# Reviewing a helical minibinder for a DUF1798 family protein

The site on this DUF1798 family protein from Geomicrobium poses a problem of mixed chemistry. Its helices present aromatic and aliphatic side chains among glutamates, arginines and amides, so a binder has to cover nonpolar surface while accommodating groups that are costly to remove from water.

Target sequence: MVQQLRERSLQLLSDVERAKQYHRQKQEGQSFSFEGTILPFVNEVQERVEVWRGEALAFAEENAMNTLNAVQIEHTYENMYVIPTESFQAHVREKRYEERIQAIYYVMELLFDEMNEKSNAD

The starting binder, 64 residues with two helices: SRRRRFFRELRAVFQKLLRLYFEIAKRAEERGGDDDDDDDELDALREAILDFYFDVRREYERRQ

Folding the sequences together gives this model.
Amino acid sequence: MVQQLRERSLQLLSDVERAKQYHRQKQEGQSFSFEGTILPFVNEVQERVEVWRGEALAFAEENAMNTLNAVQIEHTYENMYVIPTESFQAHVREKRYEERIQAIYYVMELLFDEMNEKSNAD
Amino acid sequence: SRRRRFFRELRAVFQKLLRLYFEIAKRAEERGGDDDDDDDELDALREAILDFYFDVRREYERRQ
């Protein structure tokens, strides 16, 4: 269970990096097909974050993480819907876009720290 | 299950709205792409689509 959540979390971080790459490419003038690139990528991330959300909430509950951590997981879930969608626009609120990414990183670090503590206690 | 069907149908509607959004955005880029009013309208539309999805999903979960 812990190893599964870790793998899901690492995959989502890889998705964030790919979203950032798409955003840079779009800003540099690259066009993207909706059916060929945008929709498949957005769908893949959505499916992954749906599974991650359930596993992260269960992990937080099992390990007595407080209600604030559950709110952080829900915000990360929402950010993982927003970032892939915004990445294919050249003109976004860039400070807000970066703040969402930093929020994702922060919550993932909290989860990795807790998962590492549980693995080391075994 | 009814829950699984509900979310499948909700996601299908969301994807159609995203398609419309990206078609509108593409047409705006073809018109020159630097109009601040177009950028604000596109931002508002994208946010409305995402808010709609999350609001409907949250309301469904609350009733369960």

All structures here are modeled, and every effect on binding is a prediction rather than a measurement. Substitutions always refer to the binder. Each trial modifies the baseline, the best design so far, and its substitutions are dropped unless it becomes the new baseline.

## The aromatic patches and their surroundings

Trial 1 is F22->L/F54->D. On helix 1, F22 rests against target F34, I38 and F88, while on helix 2, F54 lies against target Y77, E78 and Y81. Predicted binding deteriorates sharply versus the baseline. The binder can no longer be placed reliably, so its new contacts are unknown. Shrinking one ring and swapping the other for a carboxylate plausibly weakens the hold of both helices.

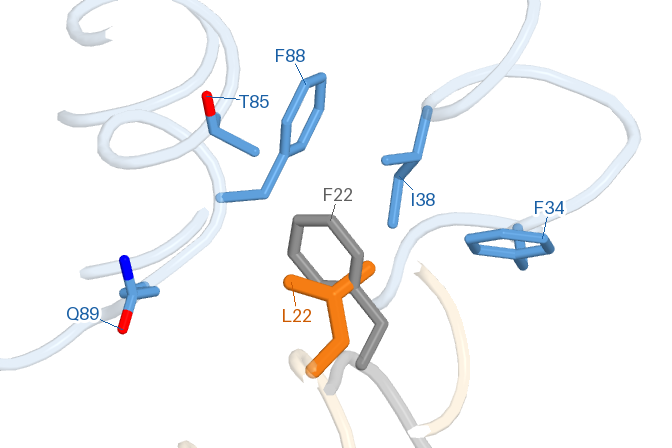
F22->L beside target F34, I38 and F88, with the old side chain gray, the new one orange and target residues blue. Only one of the repeated predictions is pictured each time, with dashes for its possible hydrogen bonds; the text follows the consensus of the predictions, so the two can differ.

Trial 2, F14->Q/Q15->W, changes neighbors on helix 1. F14 contacts target Q46 and Y81, and Q15 touches target L39 and hydrogen-bonds to target N43. If both substitutions are made, the binder is expected to bind far worse. No dependable complex emerges. Tryptophan may be too bulky here, although its effect cannot be separated from that of the glutamine.

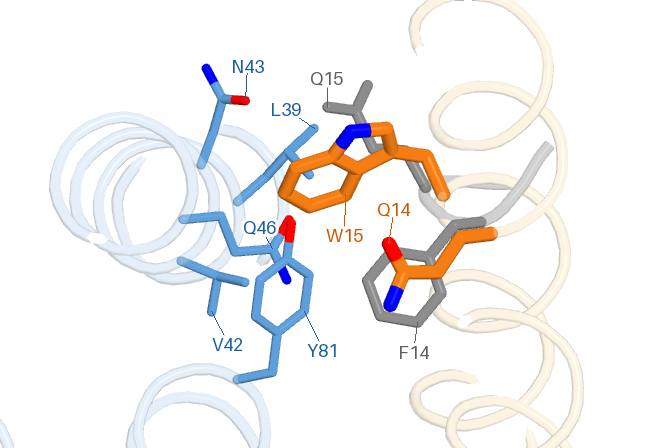
F14->Q/Q15->W with target L39, N43, Q46 and Y81.

Trial 3 makes D43->F/L50->F on helix 2, where D43 only grazes target H91 and R93, and L50 sits on target Y81 and V82. The pair is predicted to benefit binding and becomes the baseline. F43 lies against target R93 and R96, and F50 keeps the leucine's partners while reaching target T85. Binder D40 and E47 gain salt bridges to target R93 and R100, respectively, though binder D39 and R46 lose some packing. Fuller coverage of the surface probably helps, but neither ring can be credited alone.

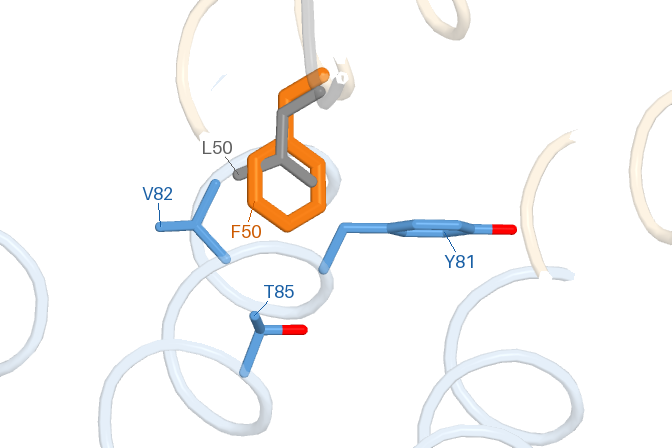
L50->F with target Y81, V82 and T85.

Trial 4 is E9->A/R57->I. E9, on helix 1, has no lasting target contact. R57, late in helix 2, forms a salt bridge with target E50, packs and hydrogen-bonds with target Y77, and sits near the like charge of target R53. The predicted verdict is steady binding, and the baseline stands. A9 remains uninvolved, and I57 just brushes Y77. Relief of charge repulsion may offset the arginine's lost attractions.

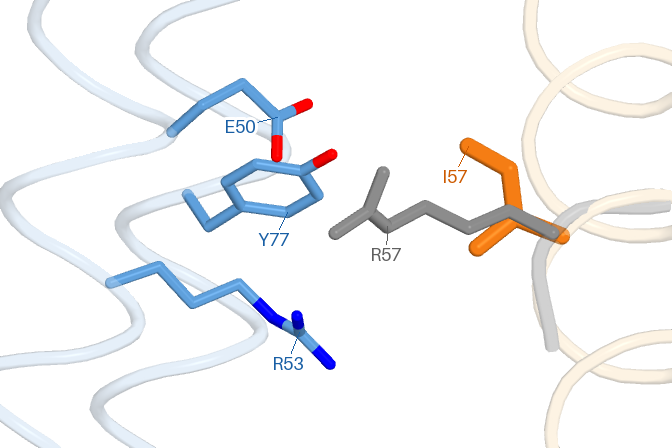
R57->I with target E50, R53 and Y77.

Trial 5, Q15->N/A25->D, shortens the glutamine that meets target L39 and N43, and charges a helix 1 alanine that skims target Q89. Modeling suggests that the binder loses affinity. N15 still touches L39 but lacks the hydrogen bond to N43. D25 hydrogen-bonds to the target loop at A90 and H91, and nearby binder residues add contacts there. The shorter amide may lack reach, or the aspartate's bonds may not repay the cost of shedding water.

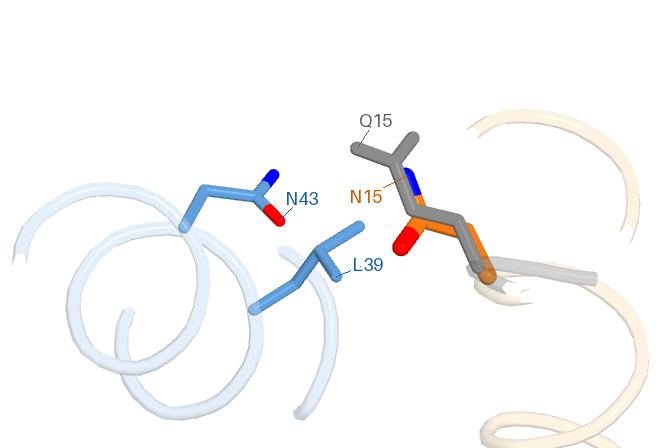
Q15->N with target L39 and N43.

## Around target F34, Y81 and R93

Trial 6 is L18->G/R19->M, in the middle of helix 1. Both original residues lean on target F34, and R19 also pairs with target E35. Computed binding falls far below the baseline. The model offers no trustworthy placement to inspect. Glycine removes a nonpolar side chain and tends to loosen helices, while methionine cannot form a salt bridge, so either could contribute.

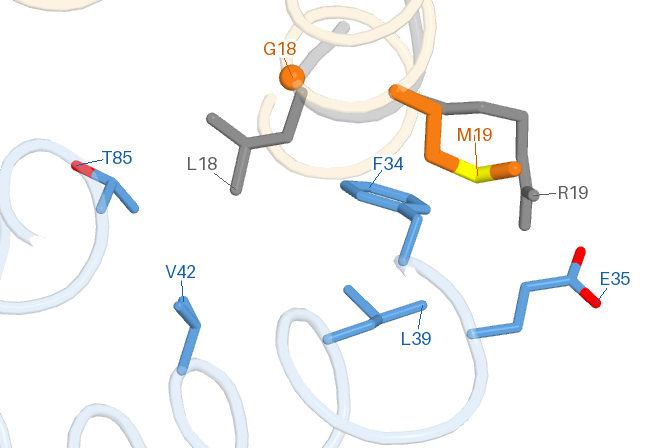
L18->G/R19->M with target F34, E35 and their neighbors.

Trial 7, F14->G/F54->W, alters rings that share target Y81, with F14 also meeting target Q46 and F54 meeting target Y77 and E78. With these substitutions, the binder is expected to bind worse. G14 makes no stable contact, and W54 covers target E78, Y81 and V82 but leaves Y77. A more flexible helix or a poorer fit of the larger ring could be responsible.

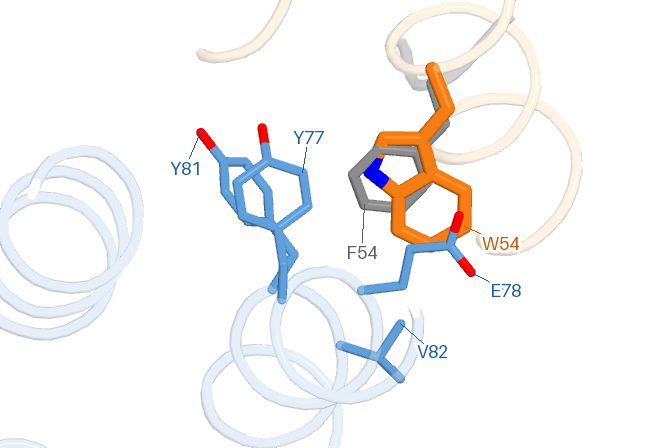
F54->W with target Y77, E78, Y81 and V82.

Trial 8 is L18->F/E61->D. L18 contacts target F34, and E61, near the end of helix 2, pairs with target R53. Applied to this binder, the change is predicted to be highly detrimental. D61 preserves the salt bridge, but F18 meets target T85 instead of F34, and binder F22 loses target F88. This suggests that a ring at position 18 crowds the neighboring packing, although it is not tested alone.

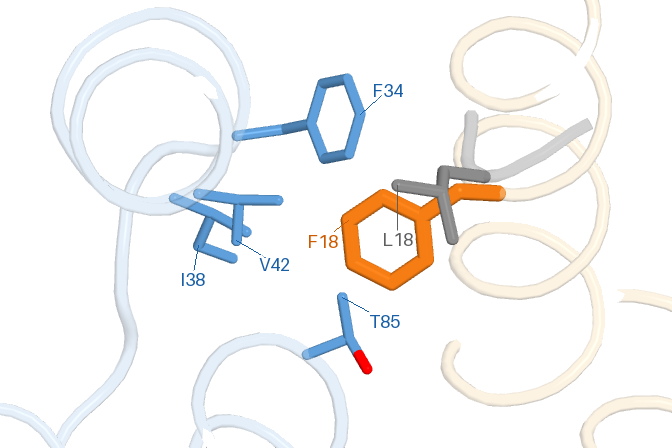
L18->F with target F34, I38, V42 and T85.

Trial 9 makes R19->A/D40->E. R19 engages target F34 and E35, while D40, early in helix 2, pairs with target R93. The modeled verdict is weaker binding. E40 keeps its salt bridge, whereas A19 retains only the F34 contact. Packing also lapses between binder Q15, F22 and F43 and target L39, F88 and R96, respectively. Losing the charge pair with E35 is a likely contributor.

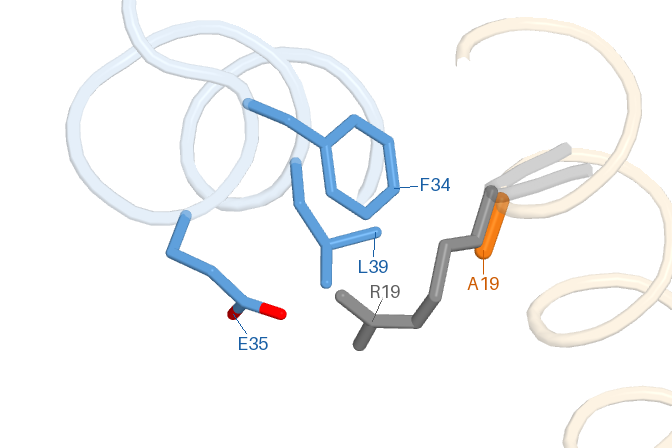
R19->A with target F34, E35 and L39.

Trial 10 is F43->V/R46->K on helix 2. F43 covers target R93 and R96, and R46 packs and forms a salt bridge with target E86. Modeling suggests that the binder roughly retains its affinity, so the baseline is unchanged. V43 still touches R93, and K46 keeps the E86 interactions despite approaching the positive target R100. Both replacements seem to preserve enough of the original chemistry.

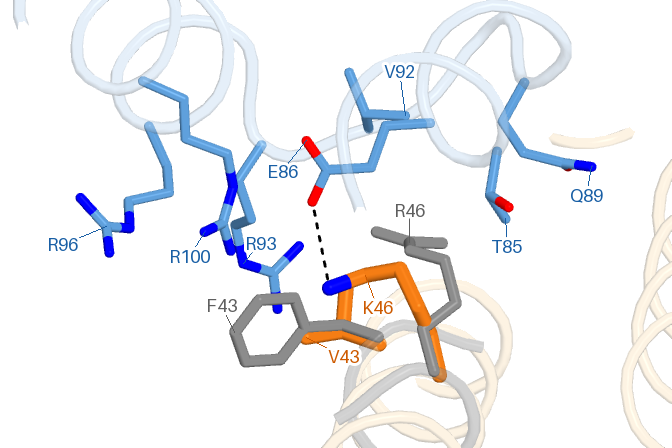
F43->V/R46->K with target E86, R93, R96 and R100.

Trial 11, R19->E/F43->K, reverses the charge that meets target F34 and E35, and replaces the ring on target R93 and R96 with a cation. Predicted binding drops steeply versus the baseline. E19 still touches F34 but now faces E35 with a like charge. K43 hardly reaches R93, and binder E47 loses its bridge to target R100. Repulsion at both sites is a reasonable explanation.

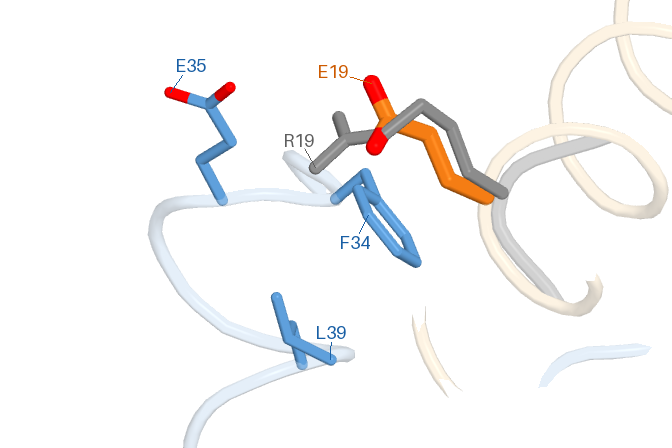
R19->E with target F34, E35 and L39.

## The amides at target N43 and Q46, and the H91 loop

Trial 12 is F14->N/Q15->H. In the baseline, F14 lies against target Q46 and Y81, and Q15 meets target L39 and N43. If this pair is introduced, the binder is predicted to bind far better, and it becomes the new baseline. N14 and H15 both hydrogen-bond to target Q46, with H15 also resting on L39 and N43. Binder R11 gains a hydrogen bond to target N43, and binder Y21 gains one to target Q89. The target's amides appear well served by this polar network. Given trial 2, a polar residue at position 14 is no guarantee, and the combination may matter.

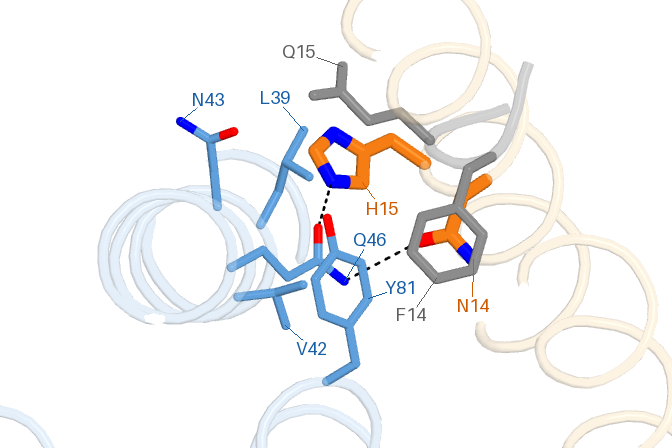
F14->N/Q15->H with target L39, N43, Q46 and Y81.

Trial 13 makes A25->D/E47->D. A25 lightly touches target Q89, and binder E47, on helix 2, bridges to target R96 and R100 while lying near target E86. These substitutions are predicted to harm binding greatly. D25 presses against Q89, D47 has no persistent partner, and the binder shifts, with its R11 leaving target N43 and Q46. Aspartate at position 47 is probably too short to reach the arginines, and D25 may add to the displacement.

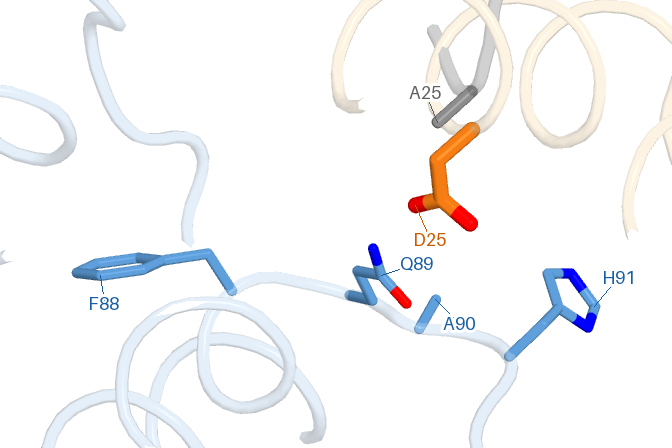
A25->D with target F88, Q89, A90 and H91.

Trial 14, E47->D/F50->W, shortens the same partner of target R96 and R100 and enlarges the ring on target Y81, V82 and T85. The computed verdict is much weaker binding. W50 keeps the same neighbors, but D47 again loses its salt bridges. Binder R11 and N14 also disengage from target Q46, and binder E29 from target K26. The repeated loss points toward a need for glutamate's length, though tryptophan's bulk may also disturb the fit.

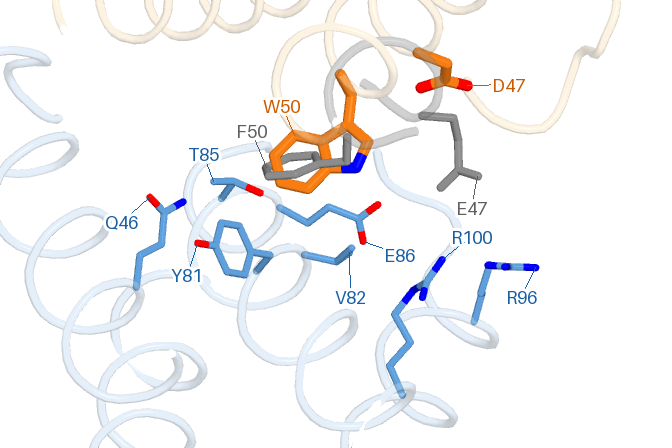
E47->D/F50->W with target Y81, V82, T85, R96 and R100.

Trial 15 is N14->F/A25->D, restoring the original ring where N14 hydrogen-bonds to target Q46 and replacing the alanine beside target Q89. Modeling suggests a loss of affinity. F14 makes only glancing contact with target Q46 and Y81, while D25 hydrogen-bonds to target H91 and the backbone of target A90. Disrupting the polar network may be costly, but the aspartate prevents a clean reading of position 14.

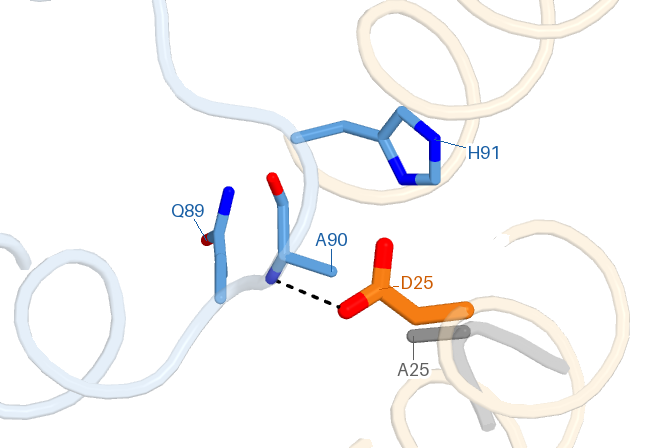
A25->D with target Q89, A90 and H91.

Trial 16 makes A25->D/A28->L toward the end of helix 1, where A25 grazes target Q89 and A28 has no regular contact. Modeled binding deteriorates severely versus the baseline. D25 bonds to the target backbone at A90 and H91, and L28 rests on H91. The binder shifts, however, and its R11 loses target N43 and Q46. Added bulk against the loop may lever the helix away from contacts farther along it.

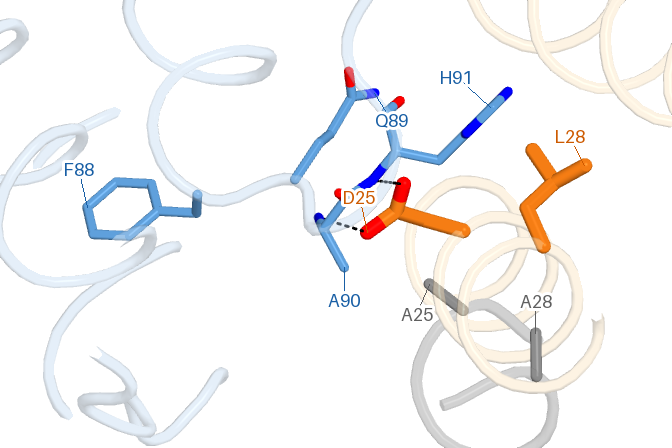
A25->D/A28->L with target F88, Q89, A90 and H91.

Trial 17 is A25->D/R57->I, changing the alanine near target Q89 and the arginine that engages target E50 and Y77. If both are replaced, the binder is expected to bind far worse. D25 hydrogen-bonds to the backbone of target A90, I57 scarcely meets Y77, and binder R11 loses its links to target N43 and E47. Because R57->I is tolerated in trial 4, suspicion falls on D25, although the baseline differs between the two trials.

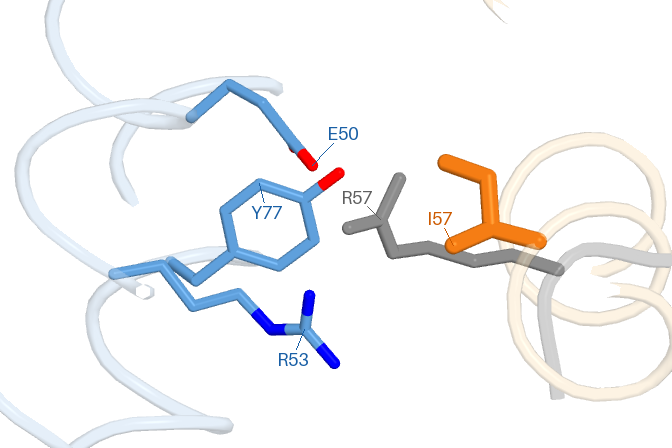
R57->I with target E50, R53 and Y77.

## The whole interface

The best design comes from trial 12 and carries F14->N/Q15->H/D43->F/L50->F. It is predicted to bind far better than the starting binder, and its interface is modeled with confidence.

Final sequence: SRRRRFFRELRAVNHKLLRLYFEIAKRAEERGGDDDDDDDELFALREAIFDFYFDVRREYERRQ

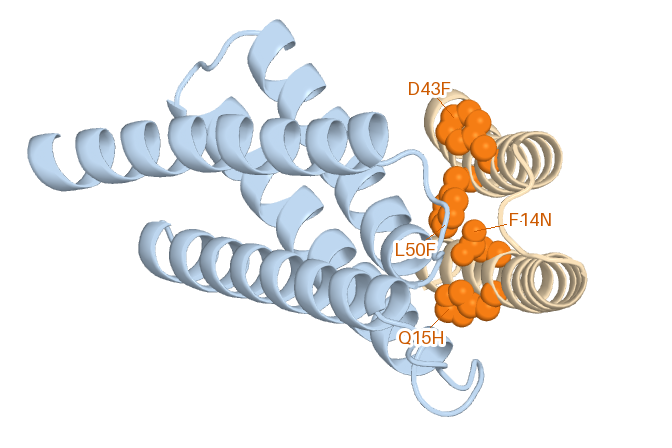
The final complex, with the target pale blue, the binder pale orange and side chains that differ from the start as orange spheres.

Every trial pairs substitutions, so preferences at single positions remain inferences. The predictions favor a closely fitted nonpolar center, with binder L18 and F22 on the patch around target F34, and binder F50 and F54 around target Y81. Beside it, they favor binder N14 and H15 together as hydrogen-bonding partners for target Q46.

At the edges, the predictions favor a positive side chain at binder position 19 for target E35, and glutamate's reach at binder position 47 for target R96 and R100. Binder position 43 accepts phenylalanine or valine, and position 46 accepts arginine or lysine.

They disfavor designs with glycine in the contact face of helix 1, larger aromatics at binder positions 15, 18, 50 or 54, or like charges introduced opposite target E35 and R93. Alanine is the safer choice at binder position 25: every design with aspartate there is predicted to bind more weakly than its baseline, even when it adds hydrogen bonds to the target loop.